Biochemist: The target is a fibronectin type-III domain-containing protein from Ovalentaria.

Target sequence: SQNESSITLQWNKINNNISFVLQYDGTETNISSPAGDGPVIHTVTSLTAGTKYTFTLFSVLDNVRSSGVSIAAVTKPQNAEGFRSSIQDESSITLQWNKINNSTSFVLQFNGSETFISSPDGDGPVTHTVSSLTAGTRYTFTLFSVFESIRSSGVQLTAVT

Starting nanobody: QVQLQESGGGLVQAGGSLRLSCAVSGSFSNLYSLDWYRQAPGKQRELVASLTKDGRTAYADSVKGRFTITRDNAKNTVYLQMNSLKPEDTAVYYCHAAYEYLGPVEFYFIYWGQGTQVTVSS

Predicted starting complex, target first:
């Protein structure tokens, strides 16, 4: 699947003489005031997952811009790749997955508990050991990527002690 | 349109307690999460505690068991109860909110407060 996302932005129409400029990610888009009474609606496409965007909206009259209004938004991060168990014994399971970047952390969920795991400083895989487990027991783990407190959809792994 | 205003920071001796408050202007109806971050001098801002709209919590390991995030829907306020404070907890604490975009693409609007200083002396 694609890492692309879109967002529909909405703001109040001022009048037919006022147009708008939407600035984000180093680009600008000119937006005419619609003819009707409803809000101005604009869809931005091709956004990257797990990314923060700042949108700045300017009102324009006779080629003169307002000072602008900004809003920050975040796209949902993708799940971590490579989620796997690497070492198991009768009371513990060591889990691994691929680091995404320094700004993306993780939450590991199992048995109704959640553990926050920071992105490691190095380039190697993220490793986490779950201890105090019951021998011969099947456990299901769900791993979420977290960016700006937004979680990915989650990826599951089942392992036996 | 959403504004976040922190309060309750200050100077406290090690082992002491503080409760931070964050007043949120706006409805909780599209809320995804309310969170506390902190930033110590010379360090990156880090997530301390998170509370989702359905009540699930997550905490950084360094504060687990000592800090508790709660909210009061009637007052549109989120709290961070900080117990057993250590000098290492000294930082500017920021309130953070994420709101769901209700469309075909999962997208979230992000709001930050101005921050409140917490200083823990030995």
């Amino acid at each position: 699947s694609q890492n692309e996302s879109s967002i529909t932005l909405q703001w109040n129409k001022i009048n037919n003489n006022i147009s708008f400029v939407l600035q984000y990610d180093g680009t600008e888009t000119n937006i005419s005031s619609p003819a009707g009474d409803g809000p101005v609606i604009h869809t931005v496409t091709s956004l990257t997952a797990g990314t923060k965007y700042t949108f700045t909206l300017f009102s324009v009259l006779d080629n003169v811009r307002s000072s602008g209004v900004s809003i920050a938004a975040v796209t949902k991060p993708q799940n971590a790749e490579g989620f796997r168990s690497s070492i198991q014994d009768e009371s513990s399971i060591t889990l691994q997955w691929n680091k995404i970047n320094n700004s993306t952390s993780f939450v590991l969920q199992f048995n109704g508990s959640e553990t926050f795991i920071s992105s490691p400083d190095g380039d190697g895989p993220v490793t986490h050991t779950v201890s105090s487990l019951t021998a011969g027991t099947r456990y299901t783990f769900t791993l979420f990527s977290v960016f700006e407190s937004i979680r990915s959809s989650g990826v599951q792994l089942t392992a036996v002690t | 349109q959403v504004q976040l205003q922190e309060s309750g920071g200050g100077l406290v001796q090690a082992g002491g307690s503080l409760r931070l408050s964050c007043a949120v202007s706006g409805s909780f109806s599209n809320l995804y999460s309310l969170d506390w971050y902190r930033q110590a001098p010379g360090k990156q801002r880090e997530l301390v505690a998170s509370l989702t709209k359905d009540g699930r919590t997550a905490y950084a390991d360094s504060v687990k068991g000592r800090f508790t995030i709660t909210r009061d829907n009637a007052k549109n306020t989120v709290y961070l109860q900080m117990n057993s404070l250590k000098p290492e907890d000294t930082a500017v604490y920021y309130c953070h909110a994420a709101y769901e975009y209700l469309g075909p693409v999962e997208f979230y609007f992000i709001y930050w407060g101005q921050g409140t200083q917490v200083t823990v002396s030995s």

Structural biologist: Every structure and binding effect we discuss is computed rather than measured.

Biochemist: Numbering sequentially along each chain, the first trial is Y to Q at position 32, in the nanobody's CDR1. What happens?

Structural biologist: The starting design has no reliable placement on the target, so Y32 has no assignable partners. The variant ranks lower. Its placement is also uncertain, leaving the loss unexplained.

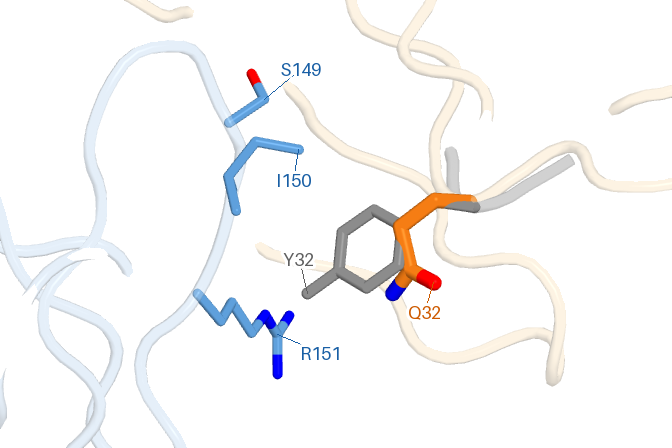
Y to Q at position 32 near target S149, I150 and R151, with the old side chain gray, the new one orange and target residues blue. The close-ups each come from a single predicted structure, whose polar contacts are dashed; the text follows the consensus of the predictions, so the two can differ.

Biochemist: And H to I at position 96, in CDR3?

Structural biologist: The partners of H96 are likewise unknown. Predicted affinity falls, with no dependable structure to say why.

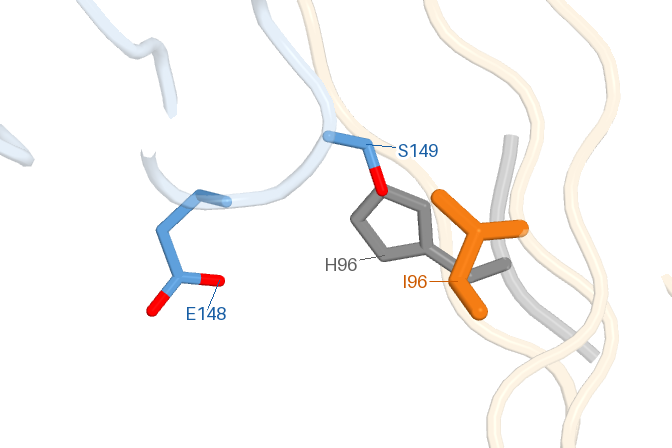
H to I at position 96, with target E148 and S149.

Biochemist: What about D to E at position 35, in CDR1?

Structural biologist: D35 cannot be placed against the target either. Lengthening it is computed to be unfavorable despite the conserved charge. The arrangement remains unsettled, and the starting design stays the template.

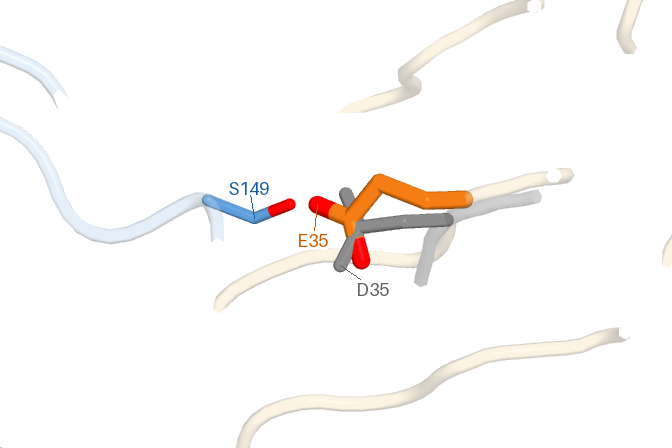
D to E at position 35, with target S149.

Biochemist: Next come two substitutions: S to T at position 33 in CDR1, and A to L at position 58 in CDR2.

Structural biologist: Neither old residue has defined contacts. The pair ranks higher and becomes the template. Binder T33 now grazes target S149, while L58 brushes target V107 and F116. Leucine may offer useful nonpolar surface, but this trial cannot separate the two effects.

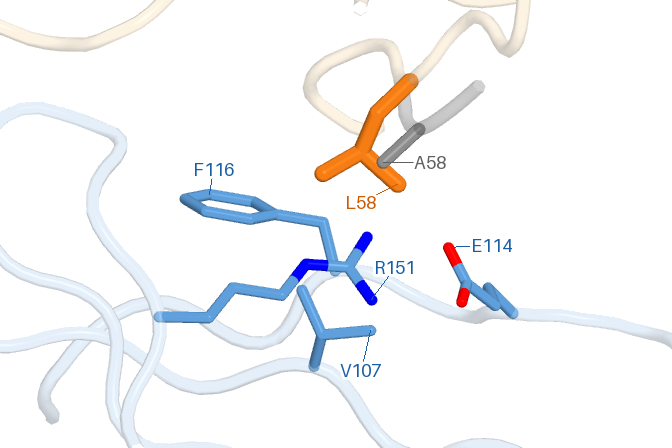
A to L at position 58, with target V107, E114, F116 and R151.

Biochemist: How does P to S at position 104, in CDR3, fare?

Structural biologist: P104 has no consistent contact with the target. Predicted affinity rises sharply, and the substitution joins the template. Serine finds no partner either, but its neighbors rearrange. Binder E106 trades its salt bridge with target K76 for a hydrogen bond between their backbones, and binder F107 settles against target S5 and S6 as V105 leaves S6. Removing the rigid proline probably lets the loop fit differently.

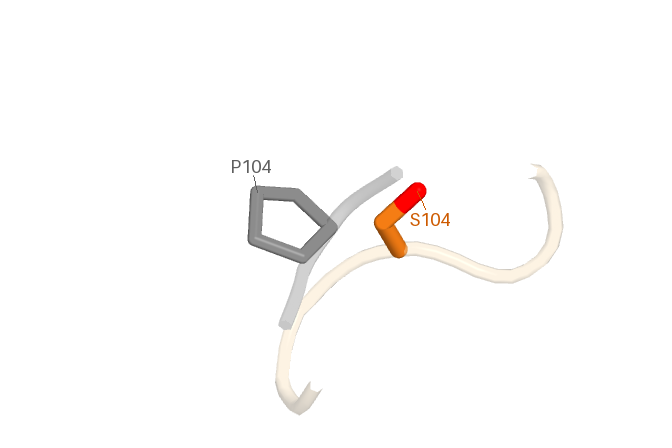
P to S at position 104, with no target residue near enough to draw.

Biochemist: Then E to Q at position 106, in the same loop?

Structural biologist: E106 bonds through its backbone to target K76. The substitution is predicted to be tolerated, with no clear gain, so the template keeps glutamate. Glutamine makes the same bond, suggesting that the charge matters little here.

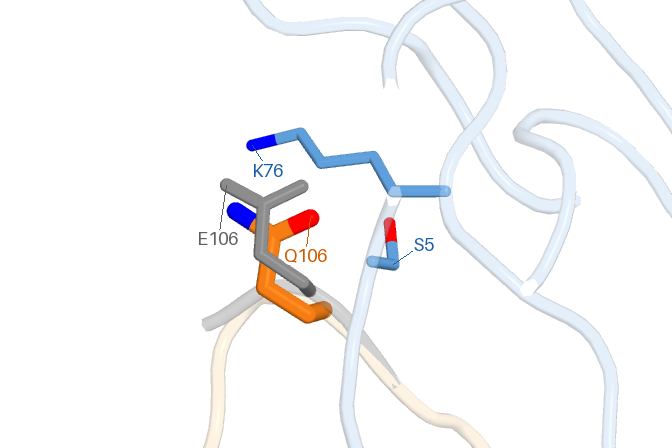
E to Q at position 106, with target S5 and K76.

Biochemist: What does R to K at position 56, in CDR2, do?

Structural biologist: R56 forms a salt bridge with target E114 but also lies near the positive target R151. The ranking is essentially unchanged, and arginine stays. Lysine holds no lasting contact, so losing the attraction may be offset by escaping the repulsion.

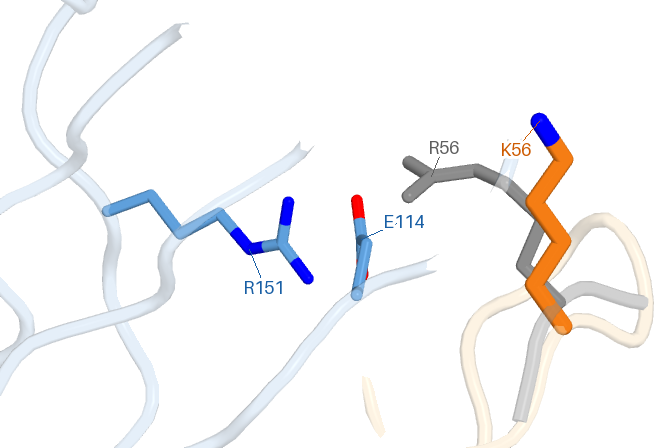
R to K at position 56, with target E114 and R151.

Biochemist: And the reversal, L to A at position 58?

Structural biologist: In the template, L58 rests against target E114 and F116. Alanine is predicted to destabilize the complex greatly, so leucine is retained. The methyl group keeps neither contact, presumably being too short. Because binder T33 is still present, this isolates a contribution from leucine.

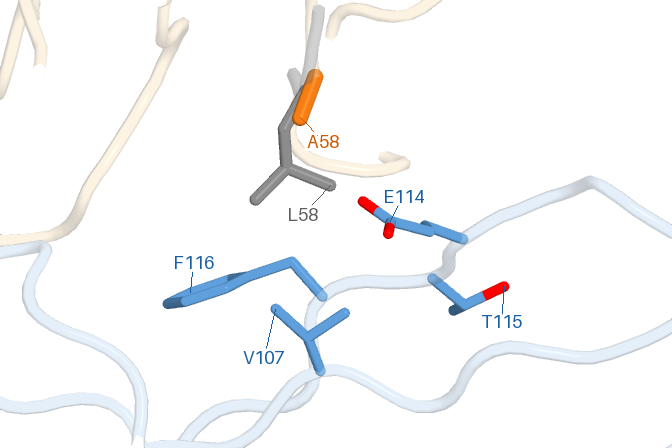
L to A at position 58, with target V107, E114, T115 and F116.

Biochemist: What about L to F at position 58?

Structural biologist: Again, leucine starts against target E114 and F116. Phenylalanine ranks lower and is dropped. It keeps only the F116 contact, and the binder's framework L47 loses its own contact with F116. The ring may fit this shared surface awkwardly.

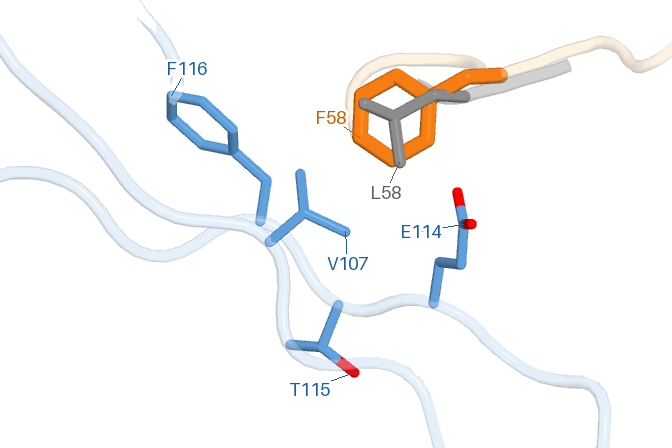
L to F at position 58, with target V107, E114, T115 and F116.

Biochemist: The next trial is I to F at position 110, in CDR3.

Structural biologist: I110 shares a backbone hydrogen bond with target A72 and leans on target V74. The substitution is predicted to be severely damaging and is not kept. Phenylalanine retains both contacts and reaches target E148 and I150, but binder H96 loses its hydrogen bond to E148, and L58 parts from target E114. The bulky ring probably intrudes on a polar site.

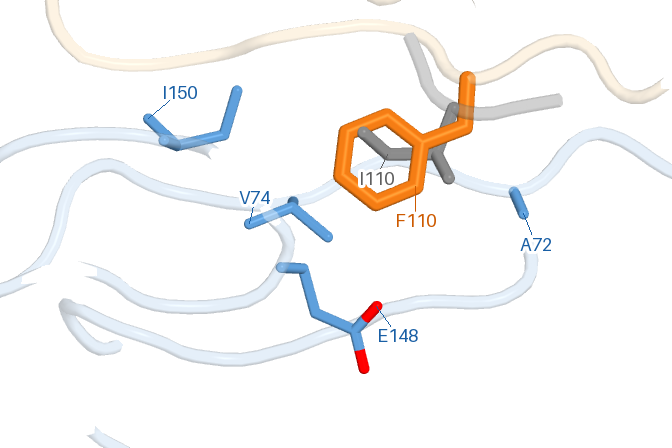
I to F at position 110, with target A72, V74, E148 and I150.

Biochemist: And L to M at position 58?

Structural biologist: This replaces the branched side chain touching target E114 and F116 with a flexible one. Predicted affinity falls, leaving the template unchanged. Methionine lies against target V107 and F116, while binder Y37 loses its hydrogen bond to the target S149 backbone and binder F107 leaves target S5. Shape seems to matter as well as hydrophobicity.

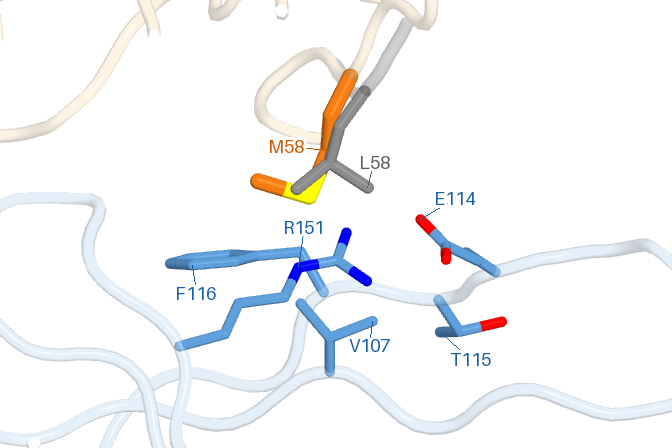
L to M at position 58, with target V107, E114, T115, F116 and R151.

Biochemist: What happens with I to T at position 110?

Structural biologist: Isoleucine has its backbone bond to target A72 and its contact with V74. Threonine is computed to be highly favorable and enters the template. It preserves both and adds a hydrogen bond to target E148, against which binder H96 now also nestles. Binder Y101 switches its hydrogen bond from the target T8 backbone to Q10, binder E106 gains one to target S6, and binder F107 leaves target S5 and S6. Threonine likely suits this mixed surface by offering a methyl to the valine and a hydroxyl to the glutamate.

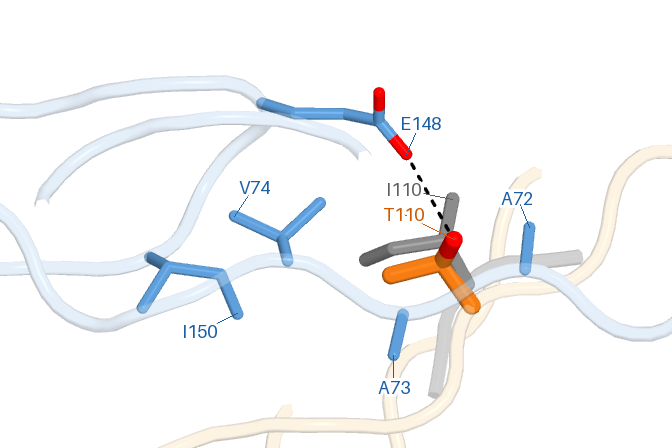
I to T at position 110, with target A72, A73, V74, E148 and I150.

Biochemist: Now a CDR3 pair: H to M at position 96 and T to S at position 110.

Structural biologist: Both old residues hydrogen-bond to target E148, and T110 also engages target A72 and V74. The pair ranks far lower and is discarded. The nanobody no longer has a credible placement. Losing histidine's hydrogen bond or threonine's methyl could be responsible, but neither is isolated.

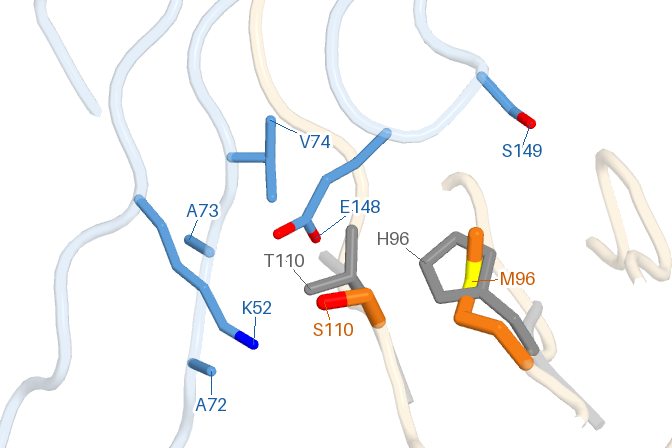
H to M at position 96 and T to S at position 110, with target K52, A72, A73, V74, E148 and S149.

Biochemist: How does L to F at position 58 fare in the template carrying T110?

Structural biologist: L58 still sits against target E114 and F116. Predicted affinity falls steeply, so leucine remains. The ring touches both residues plus target V107, but CDR3 shifts. Binder Y101 gives up its bond to target Q10 for contact with I7 and a bond to the T8 backbone. Binder E106 loses its bond to target S6, and binder F107 exchanges target T8 for target L47. Accommodating the ring may disturb the fit elsewhere.

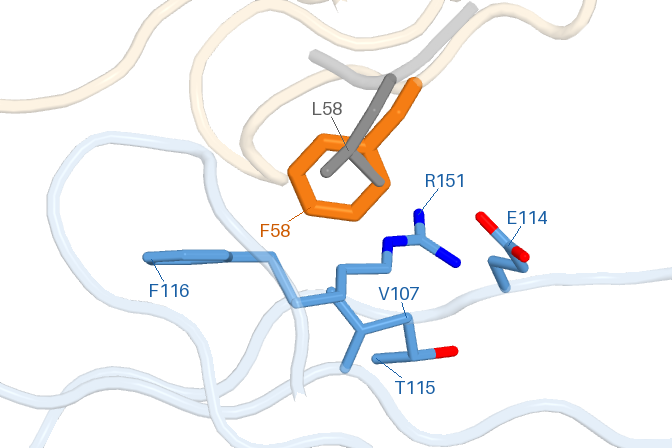
L to F at position 58, with target V107, E114, T115, F116 and R151.

Biochemist: And Y to H at position 101, in CDR3?

Structural biologist: Y101 lies on target T8 and hydrogen-bonds to Q10. Histidine ranks about level, and the template keeps tyrosine. The smaller ring only skims those residues, while target E148 loses its close packing with binder H96 and its hydrogen bond with T110. The contacts do not explain why this costs so little.

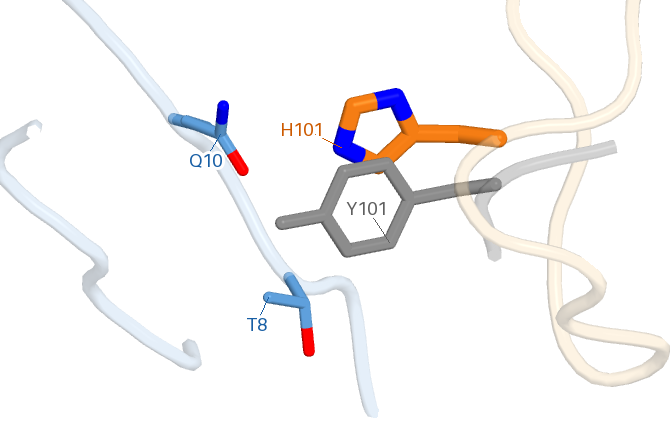
Y to H at position 101, with target T8 and Q10.

Biochemist: Which design is best overall?

Structural biologist: The one carrying T33, L58, S104 and T110. It ranks far higher than the start, and its interface is predicted with confidence.

Final sequence: QVQLQESGGGLVQAGGSLRLSCAVSGSFSNLYTLDWYRQAPGKQRELVASLTKDGRTLYADSVKGRFTITRDNAKNTVYLQMNSLKPEDTAVYYCHAAYEYLGSVEFYFTYWGQGTQVTVSS

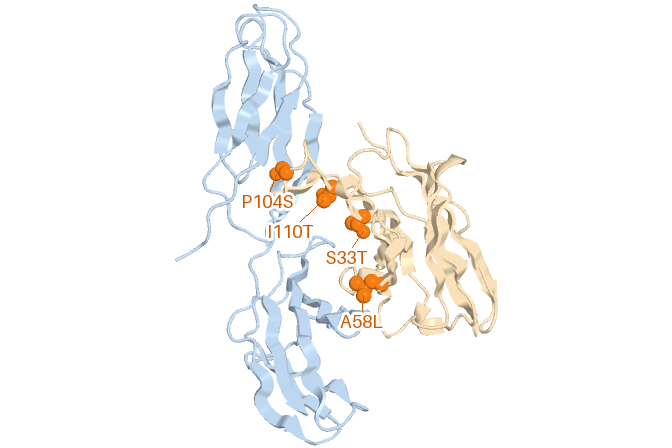
The whole final complex, with the target pale blue, the binder pale orange and side chains that differ from the start as orange spheres.

Biochemist: So what does this target want from a binder?

Structural biologist: The predictions favor a CDR3 that pairs with the target's backbone, joining binder E106, Y108 and T110 to target K76, V74 and A72. Aromatic binder residues F107 and F109 cover the neighboring strands. Polar binder groups surround the target loop, with H96 and T110 bonding to E148, D35 and Y37 to S149, and Y32 to the R151 backbone.

Among the side chains tried, the predictions prefer leucine at 58 beside target F116, small branched threonine at 110, and serine over proline at 104. They tolerate lysine at 56, histidine at 101 and glutamine at 106. They disfavor alanine, methionine or phenylalanine at 58, a bulky ring at 110 and, at least in the starting design, glutamine at 32, glutamate at 35 and isoleucine at 96.